# Reading the interface of a BshB2 minibinder, mutation by mutation

The target is the bacillithiol biosynthesis deacetylase BshB2 from Paenibacillaceae: MSEKIVVVLPHPDDEAFGISGTLAKMIAEGAHVTYACLTLGEMGRGLGKPPIANRLTLPHIRKQELIQSCQAIGIQDLRMLGFLDKTIEFEPKEIVDAAIRSIIHEVKPTLVFTFFPGYSVHPDHDATGASVIRVLSELPEDQRPAAWCVGFAHNMVEDNGEPDIEIDISDFLVQKRNSIAAHATQFQVSEMFGNEDIHSDEVKQRFGKERFWSYKFV

The starting design is an 87-residue minibinder: QGISPDEVVKILKESYDAVMEAASKGELKKALKELRKFGRKLKKLYKATKDNPRLQLRVKYIRGQVKGEAEDVEEEIAEEEAEEENQ

This is the structural model for those sequences.
Amino acid sequence: MSEKIVVVLPHPDDEAFGISGTLAKMIAEGAHVTYACLTLGEMGRGLGKPPIANRLTLPHIRKQELIQSCQAIGIQDLRMLGFLDKTIEFEPKEIVDAAIRSIIHEVKPTLVFTFFPGYSVHPDHDATGASVIRVLSELPEDQRPAAWCVGFAHNMVEDNGEPDIEIDISDFLVQKRNSIAAHATQFQVSEMFGNEDIHSDEVKQRFGKERFWSYKFV
Amino acid sequence: QGISPDEVVKILKESYDAVMEAASKGELKKALKELRKFGRKLKKLYKATKDNPRLQLRVKYIRGQVKGEAEDVEEEIAEEEAEEENQ
Repeated sequence: MSEKIVVVLPHPDDEAFGISGTLAKMIAEGAHVTYACLTLGEMGRGLGKPPIANRLTLPHIRKQELIQSCQAIGIQDLRMLGFLDKTIEFEPKEIVDAAIRSIIHEVKPTLVFTFFPGYSVHPDHDATGASVIRVLSELPEDQRPAAWCVGFAHNMVEDNGEPDIEIDISDFLVQKRNSIAAHATQFQVSEMFGNEDIHSDEVKQRFGKERFWSYKFV
Repeated sequence: QGISPDEVVKILKESYDAVMEAASKGELKKALKELRKFGRKLKKLYKATKDNPRLQLRVKYIRGQVKGEAEDVEEEIAEEEAEEENQ
């Protein structure tokens, strides 16, 4: 039976830098991934270089970018939850929890990806991660998926130690690059990868691994 | 006076949905009308959230973005009208 994975992230592009290679690898190994993206990044600051969006068109363009990123990774089950960028922390918790709970109960995943609660630079990330952890905590231990988290905060390692999960994605660098490149309003892929051969030792050293914290439930 | 964060988010979402619906149909003048209405609501929300500093700062940020969006739409409308006059 193929592994079932749920990814729960607030903004288009959240999957691209830290998770996309791992997801592409797991899909190639037979996993099914459901990606729940809470918003369309309506209030993002990036508009492209040169601009290809304005603030009115940005949500529509970011929806298309997210679809393209999923195609590059191999994700066929994208759920757009319709929350508004920069407001997730102010929603009633049960509204956010119920949306995520519905997906978890439908899919019954063995693994969930999200942000480590309290260790991101954006309140939407923290609120999303906290909601996922609350929902998973409702499950009995023998029914609860593993939760692999990304943490951005400066003090993440100091408070929580080094990531305990490391995935070699050297064979999936093309999928990762294409996921990042799909978010054209937010990133310039040439500025990140330069003109280097995607399969060079230098690129593998810089981008060939993705790291996570496994969340410890009480 | 104090508006709940829940009511603020509801107003924000409803206002954005109205703008996006008009924009998705290419109705730029209607989208501009909805953006201006949203801007007026944001001014009132800024005053109403004075006792919740985190929320008030978020309202101020969104208000700045909506003003920029309205300016962009105004410029686009003016460009379209100029092109129609040249036909």

The site is built largely from target loops. At one end, F90 and P92 offer nonpolar surface beside the charged K86 and E89. M43 and L84 lie toward the middle, and R55 and L56 mark the other end. The binder covers this surface with helices 1 and 3.

Nothing here is measured experimentally: all structures and binding effects are computational predictions. Each mutant is compared with the template, meaning the best design so far.

## V9->L

Binder V9, on helix 1, rests against target T87, F90 and E91. Lengthening it to leucine gives a predicted loss, so valine stays. The mutant cannot be placed reliably on the target, which leaves no new contacts to read. Both residues are hydrophobic, so size or branching is the likely problem.

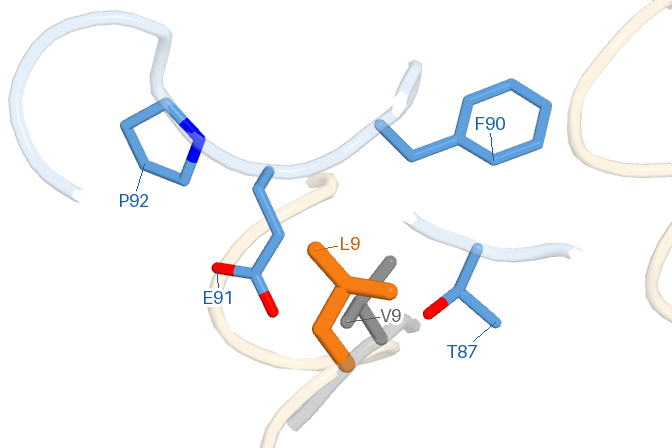
V9->L, with the old side chain in gray, the new one in orange, and target T87, F90, E91 and P92 in blue. Each close-up shows one of several predicted models, with close polar atoms joined by dashes; the text follows the consensus of the predictions, so the two can differ.

## D6->A

Near the start of helix 1, binder D6 lies against target P92. Alanine is strongly favored by the calculation, and this mutant becomes the template.

A6 still touches P92, while binder Y16 loses its contact with target M43. A methyl group probably suits the nonpolar proline ring better than a carboxylate, which is costly to shield from water. Alanine is also a good helix former.

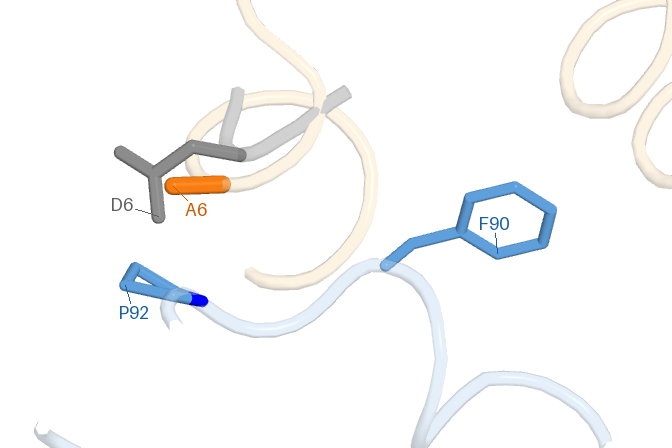
D6->A beside target F90 and P92.

## L55->Q

Binder L55, on helix 3, leans on the ring of target F90. With glutamine, the modelled interface deteriorates sharply, and the template keeps leucine. No dependable binding geometry emerges. Glutamine is similar in size but ends in a polar amide, which suggests that F90 needs a hydrophobic partner here.

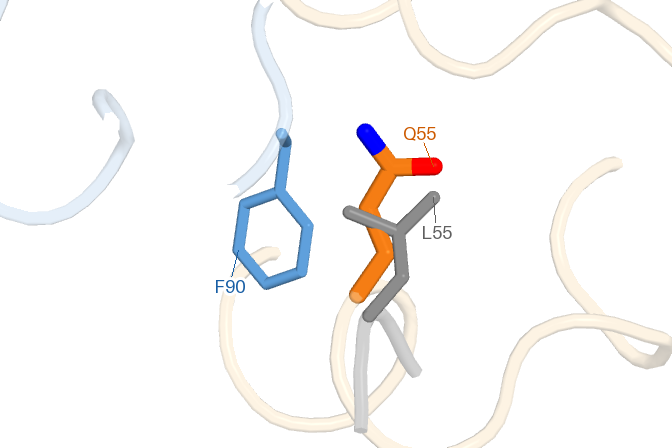
L55->Q next to target F90.

## V9->L in the A6 background

The leucine mutation is now made with A6 in place, where binder V9 still contacts target T87, F90 and E91. The predicted loss is large, and V9 is retained. Once more the binder's placement is uncertain. Losses in both backgrounds support the idea of a snug space that fits valine better.

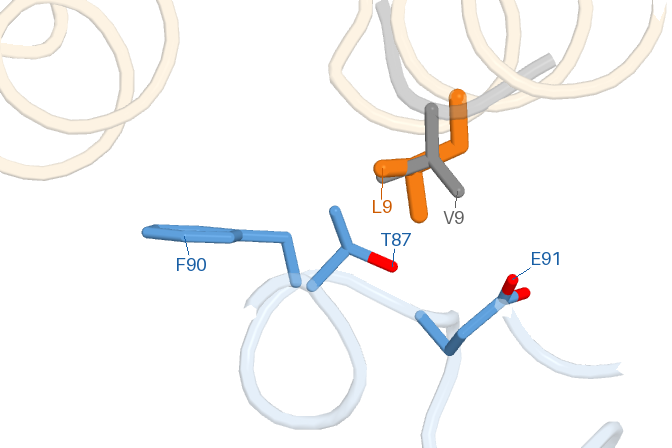
V9->L among target T87, F90 and E91.

## R58->E

On helix 3, binder R58 hydrogen-bonds to the backbone of target K86, forms a salt bridge with E89 and touches F90. Reversing its charge is strongly disfavored by the calculation, so arginine stays.

E58 contacts F90 and makes its own salt bridge with K86. Elsewhere, binder Y16 and Y61 pick up target M43, and binder L35 reaches target L56. These additions apparently cannot make up for what arginine does: glutamate cannot donate the backbone hydrogen bond, and it brings negative charge toward E89.

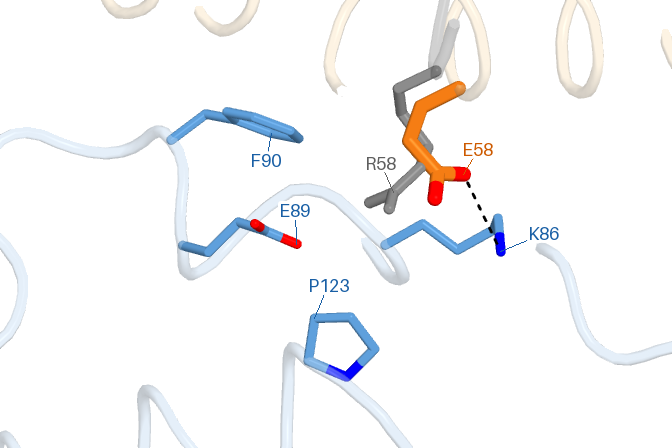
R58->E with target K86, E89, F90 and P123.

## L12->Q

Binder L12, on helix 1, only grazes target L84 and T87. The glutamine mutant is much less likely to bind, by the model, and is dropped.

Q12 is just as marginal a contact. Binder Y16 and Y61 gain interactions with target M43, while binder R58 comes close to the like-charged target K86. The contacts do not clearly explain so large a loss. Leucine may support the packing of the binder's own helices.

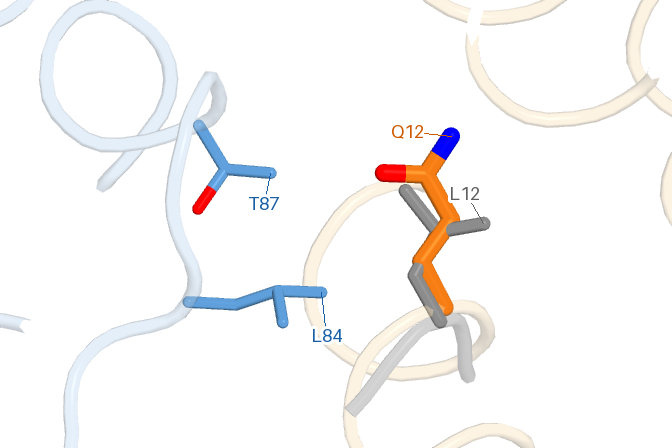
L12->Q near target L84 and T87.

## A23->L

Late in helix 1, binder A23 meets target L56. Leucine brings a large predicted loss, leaving the template unchanged. L23 still contacts L56, and binder Y16 regains target M43, so no missing contact accounts for the result. The extra bulk may disturb how the helix sits.

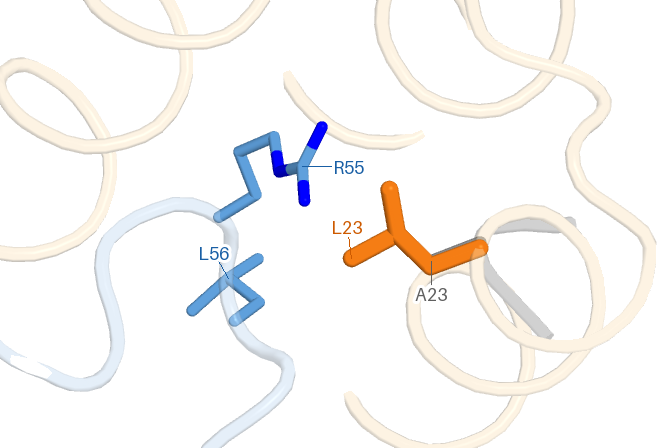
A23->L beside target R55 and L56.

## A23->R

The same binder alanine, facing target L56, now becomes arginine. The calculation strongly disfavors this too, and A23 remains. The model finds no trustworthy arrangement of the complex. Charge beside a leucine may contribute, but limited room is the simpler explanation for both mutants at this position.

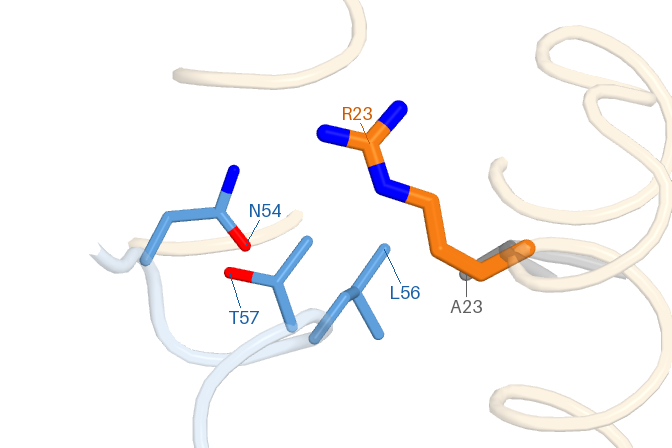
A23->R with target N54, L56 and T57.

## P5->E

Binder P5 touches target F90 from the beginning of helix 1. Glutamate leaves the prediction essentially unchanged, and the template keeps proline. E5 maintains the F90 contact, and binder K13 gains a hydrogen bond to the backbone of target G82. Glutamate's methylene groups can presumably stand in for the proline ring while its charge stays in water.

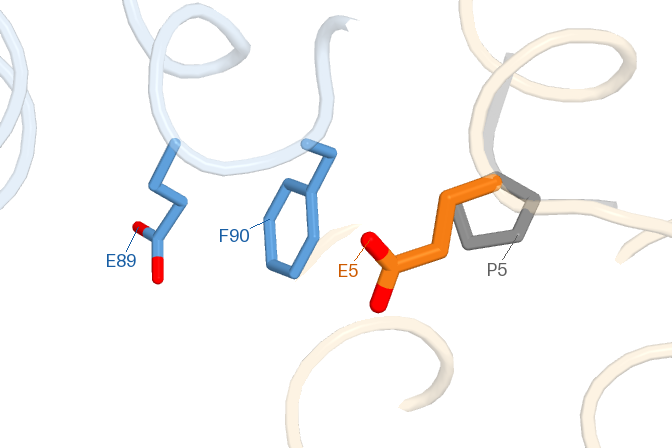
P5->E near target E89 and F90.

## R54->W

In the template, binder R54 on helix 3 forms a salt bridge with target E89 and lies against F90. The modelled interface deteriorates badly with tryptophan, so the mutation is discarded. Its placement is too uncertain to assign contacts. Losing the charge pair is a plausible cause, as is the difficulty of fitting a rigid indole.

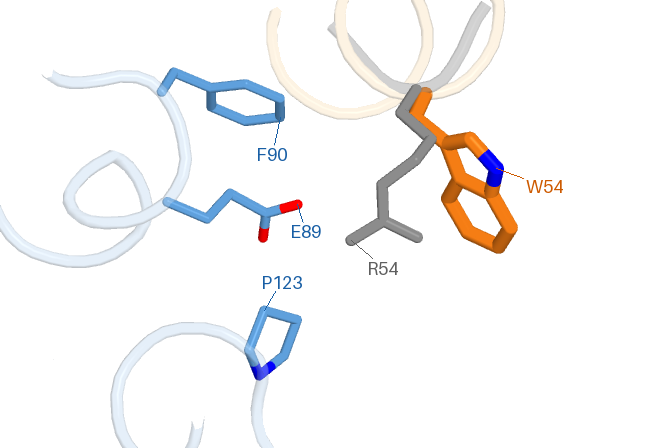
R54->W with target E89, F90 and P123.

## Q65->F

Midway along helix 3, binder Q65 makes only glancing contact with target M43 and R55. Phenylalanine produces a large predicted gain and joins A6 in the template.

F65 packs against both residues, and binder D72 gains a salt bridge with R55. The ring probably fills underused space, where methionine and the flat face of arginine are both good partners for an aromatic group.

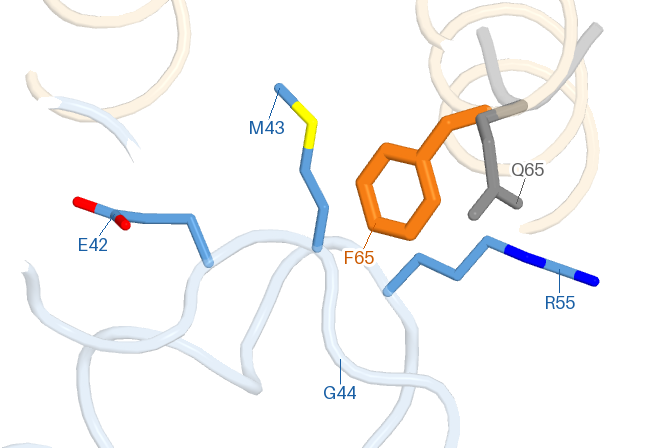
Q65->F among target E42, M43, G44 and R55.

## E69->M

A turn farther along helix 3, binder E69 rests on target R55. The methionine mutant is more likely to bind, by the model, and becomes the template.

M69 reaches target L56 as well as R55. Binder Y61 gains a hydrogen bond to the backbone of target M43, and binder E76 gains one to target N54, while binder Y16 and M20 lose touch with target P59. The glutamate shows packing but no salt bridge with R55, so a flexible nonpolar chain may do that job better.

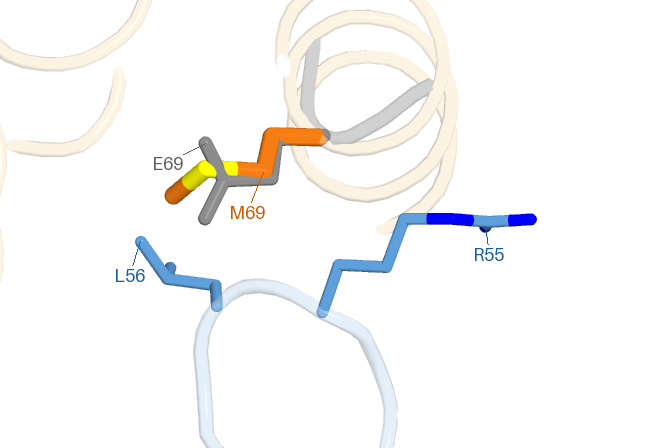
E69->M beside target R55 and L56.

## Y16->R

Binder Y16, in the middle of helix 1, now sits against target E42 and L84. Arginine is about neutral in the calculation, so tyrosine stays.

R16 keeps the L84 contact, forms a salt bridge with E42 and hydrogen-bonds to the backbone of target G82. Binder M20 regains target P59, and the backbone of binder G68 bonds to target R55, but binder Y61 loses its bond to target M43. The new polar interactions may only just repay that loss and the cost of shedding water.

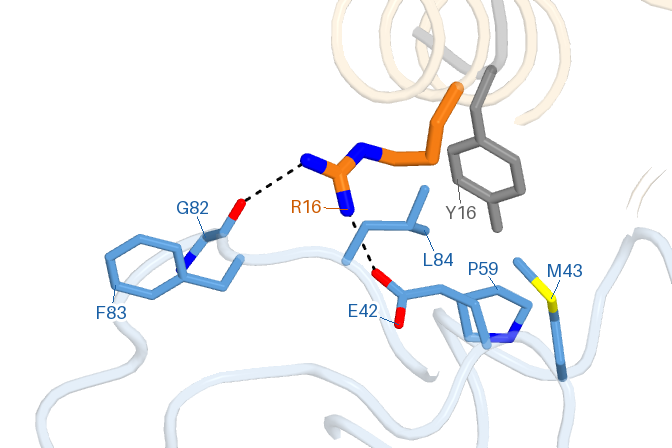
Y16->R with target E42, M43, P59, G82 and L84.

## V19->I

Binder V19, on helix 1, just brushes target L56. Isoleucine gives no clear predicted gain or loss and is not carried forward. I19 hardly reaches L56 either, so the added carbon seems to contribute little.

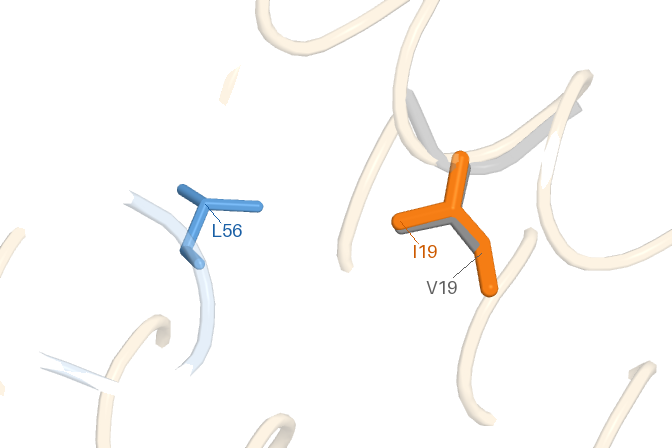
V19->I near target L56.

## V73->I

Binder V73 contacts target L56 from helix 3. By the model, the isoleucine mutant is about as likely to bind as the template, which keeps valine. I73 makes the same contact, suggesting that either branched side chain covers this side of L56 adequately.

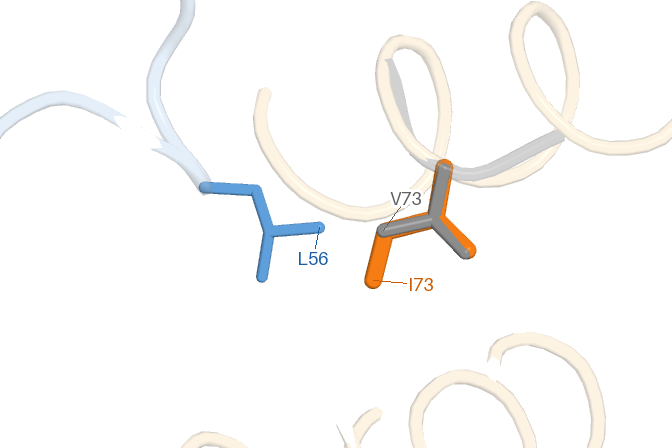
V73->I beside target L56.

## K13->V

On helix 1, binder K13 hydrogen-bonds to the backbone of target G82 and lies along L84. The modelled interface is about as good with valine, and lysine is retained. V13 preserves the L84 contact without the hydrogen bond, so that bond probably adds little, perhaps because water competes for it.

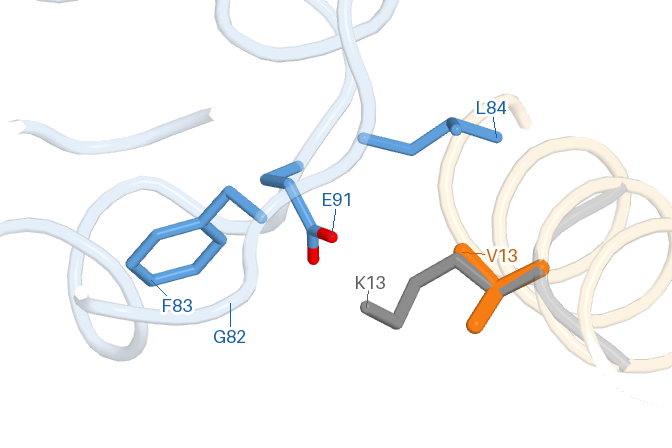
K13->V with target G82, F83, L84 and E91.

## D6->A + Q65->F + E69->M

The best design of the series carries these three mutations. The calculation strongly favors it over the start and models its interface with confidence.

Its sequence is: QGISPAEVVKILKESYDAVMEAASKGELKKALKELRKFGRKLKKLYKATKDNPRLQLRVKYIRGFVKGMAEDVEEEIAEEEAEEENQ

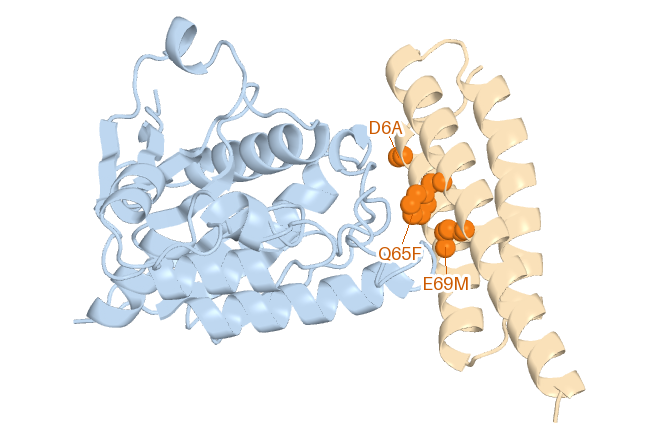
The whole complex, with the target in pale blue, the binder in pale orange, and the side chains from D6->A + Q65->F + E69->M as orange spheres.

## What this target wants from a binder

Around target F90 and P92, the predictions favor closely fitted nonpolar side chains: binder A6, V9 and L55. They also favor arginines at binder positions 54 and 58, which pair with target E89, with R58 also bonding to the backbone of target K86.

Across target M43, R55 and L56, they favor an aromatic ring at binder position 65, a flexible hydrophobic chain at 69 and a small residue at 23. Binder Y61, D72 and E76 add polar contacts around this patch, though no mutant tests them directly. Binder positions 5, 13, 16, 19 and 73 each tolerate the one alternative tried.

By the model, the things to avoid in the binder are extra bulk at 9 or 23, aspartate at 6, glutamine in place of leucine at 12 or 55, and replacing the arginines that face target E89. Added contacts alone are a poor guide: the predicted gains here all come from putting a suitably sized nonpolar side chain where a polar one meets nonpolar target surface.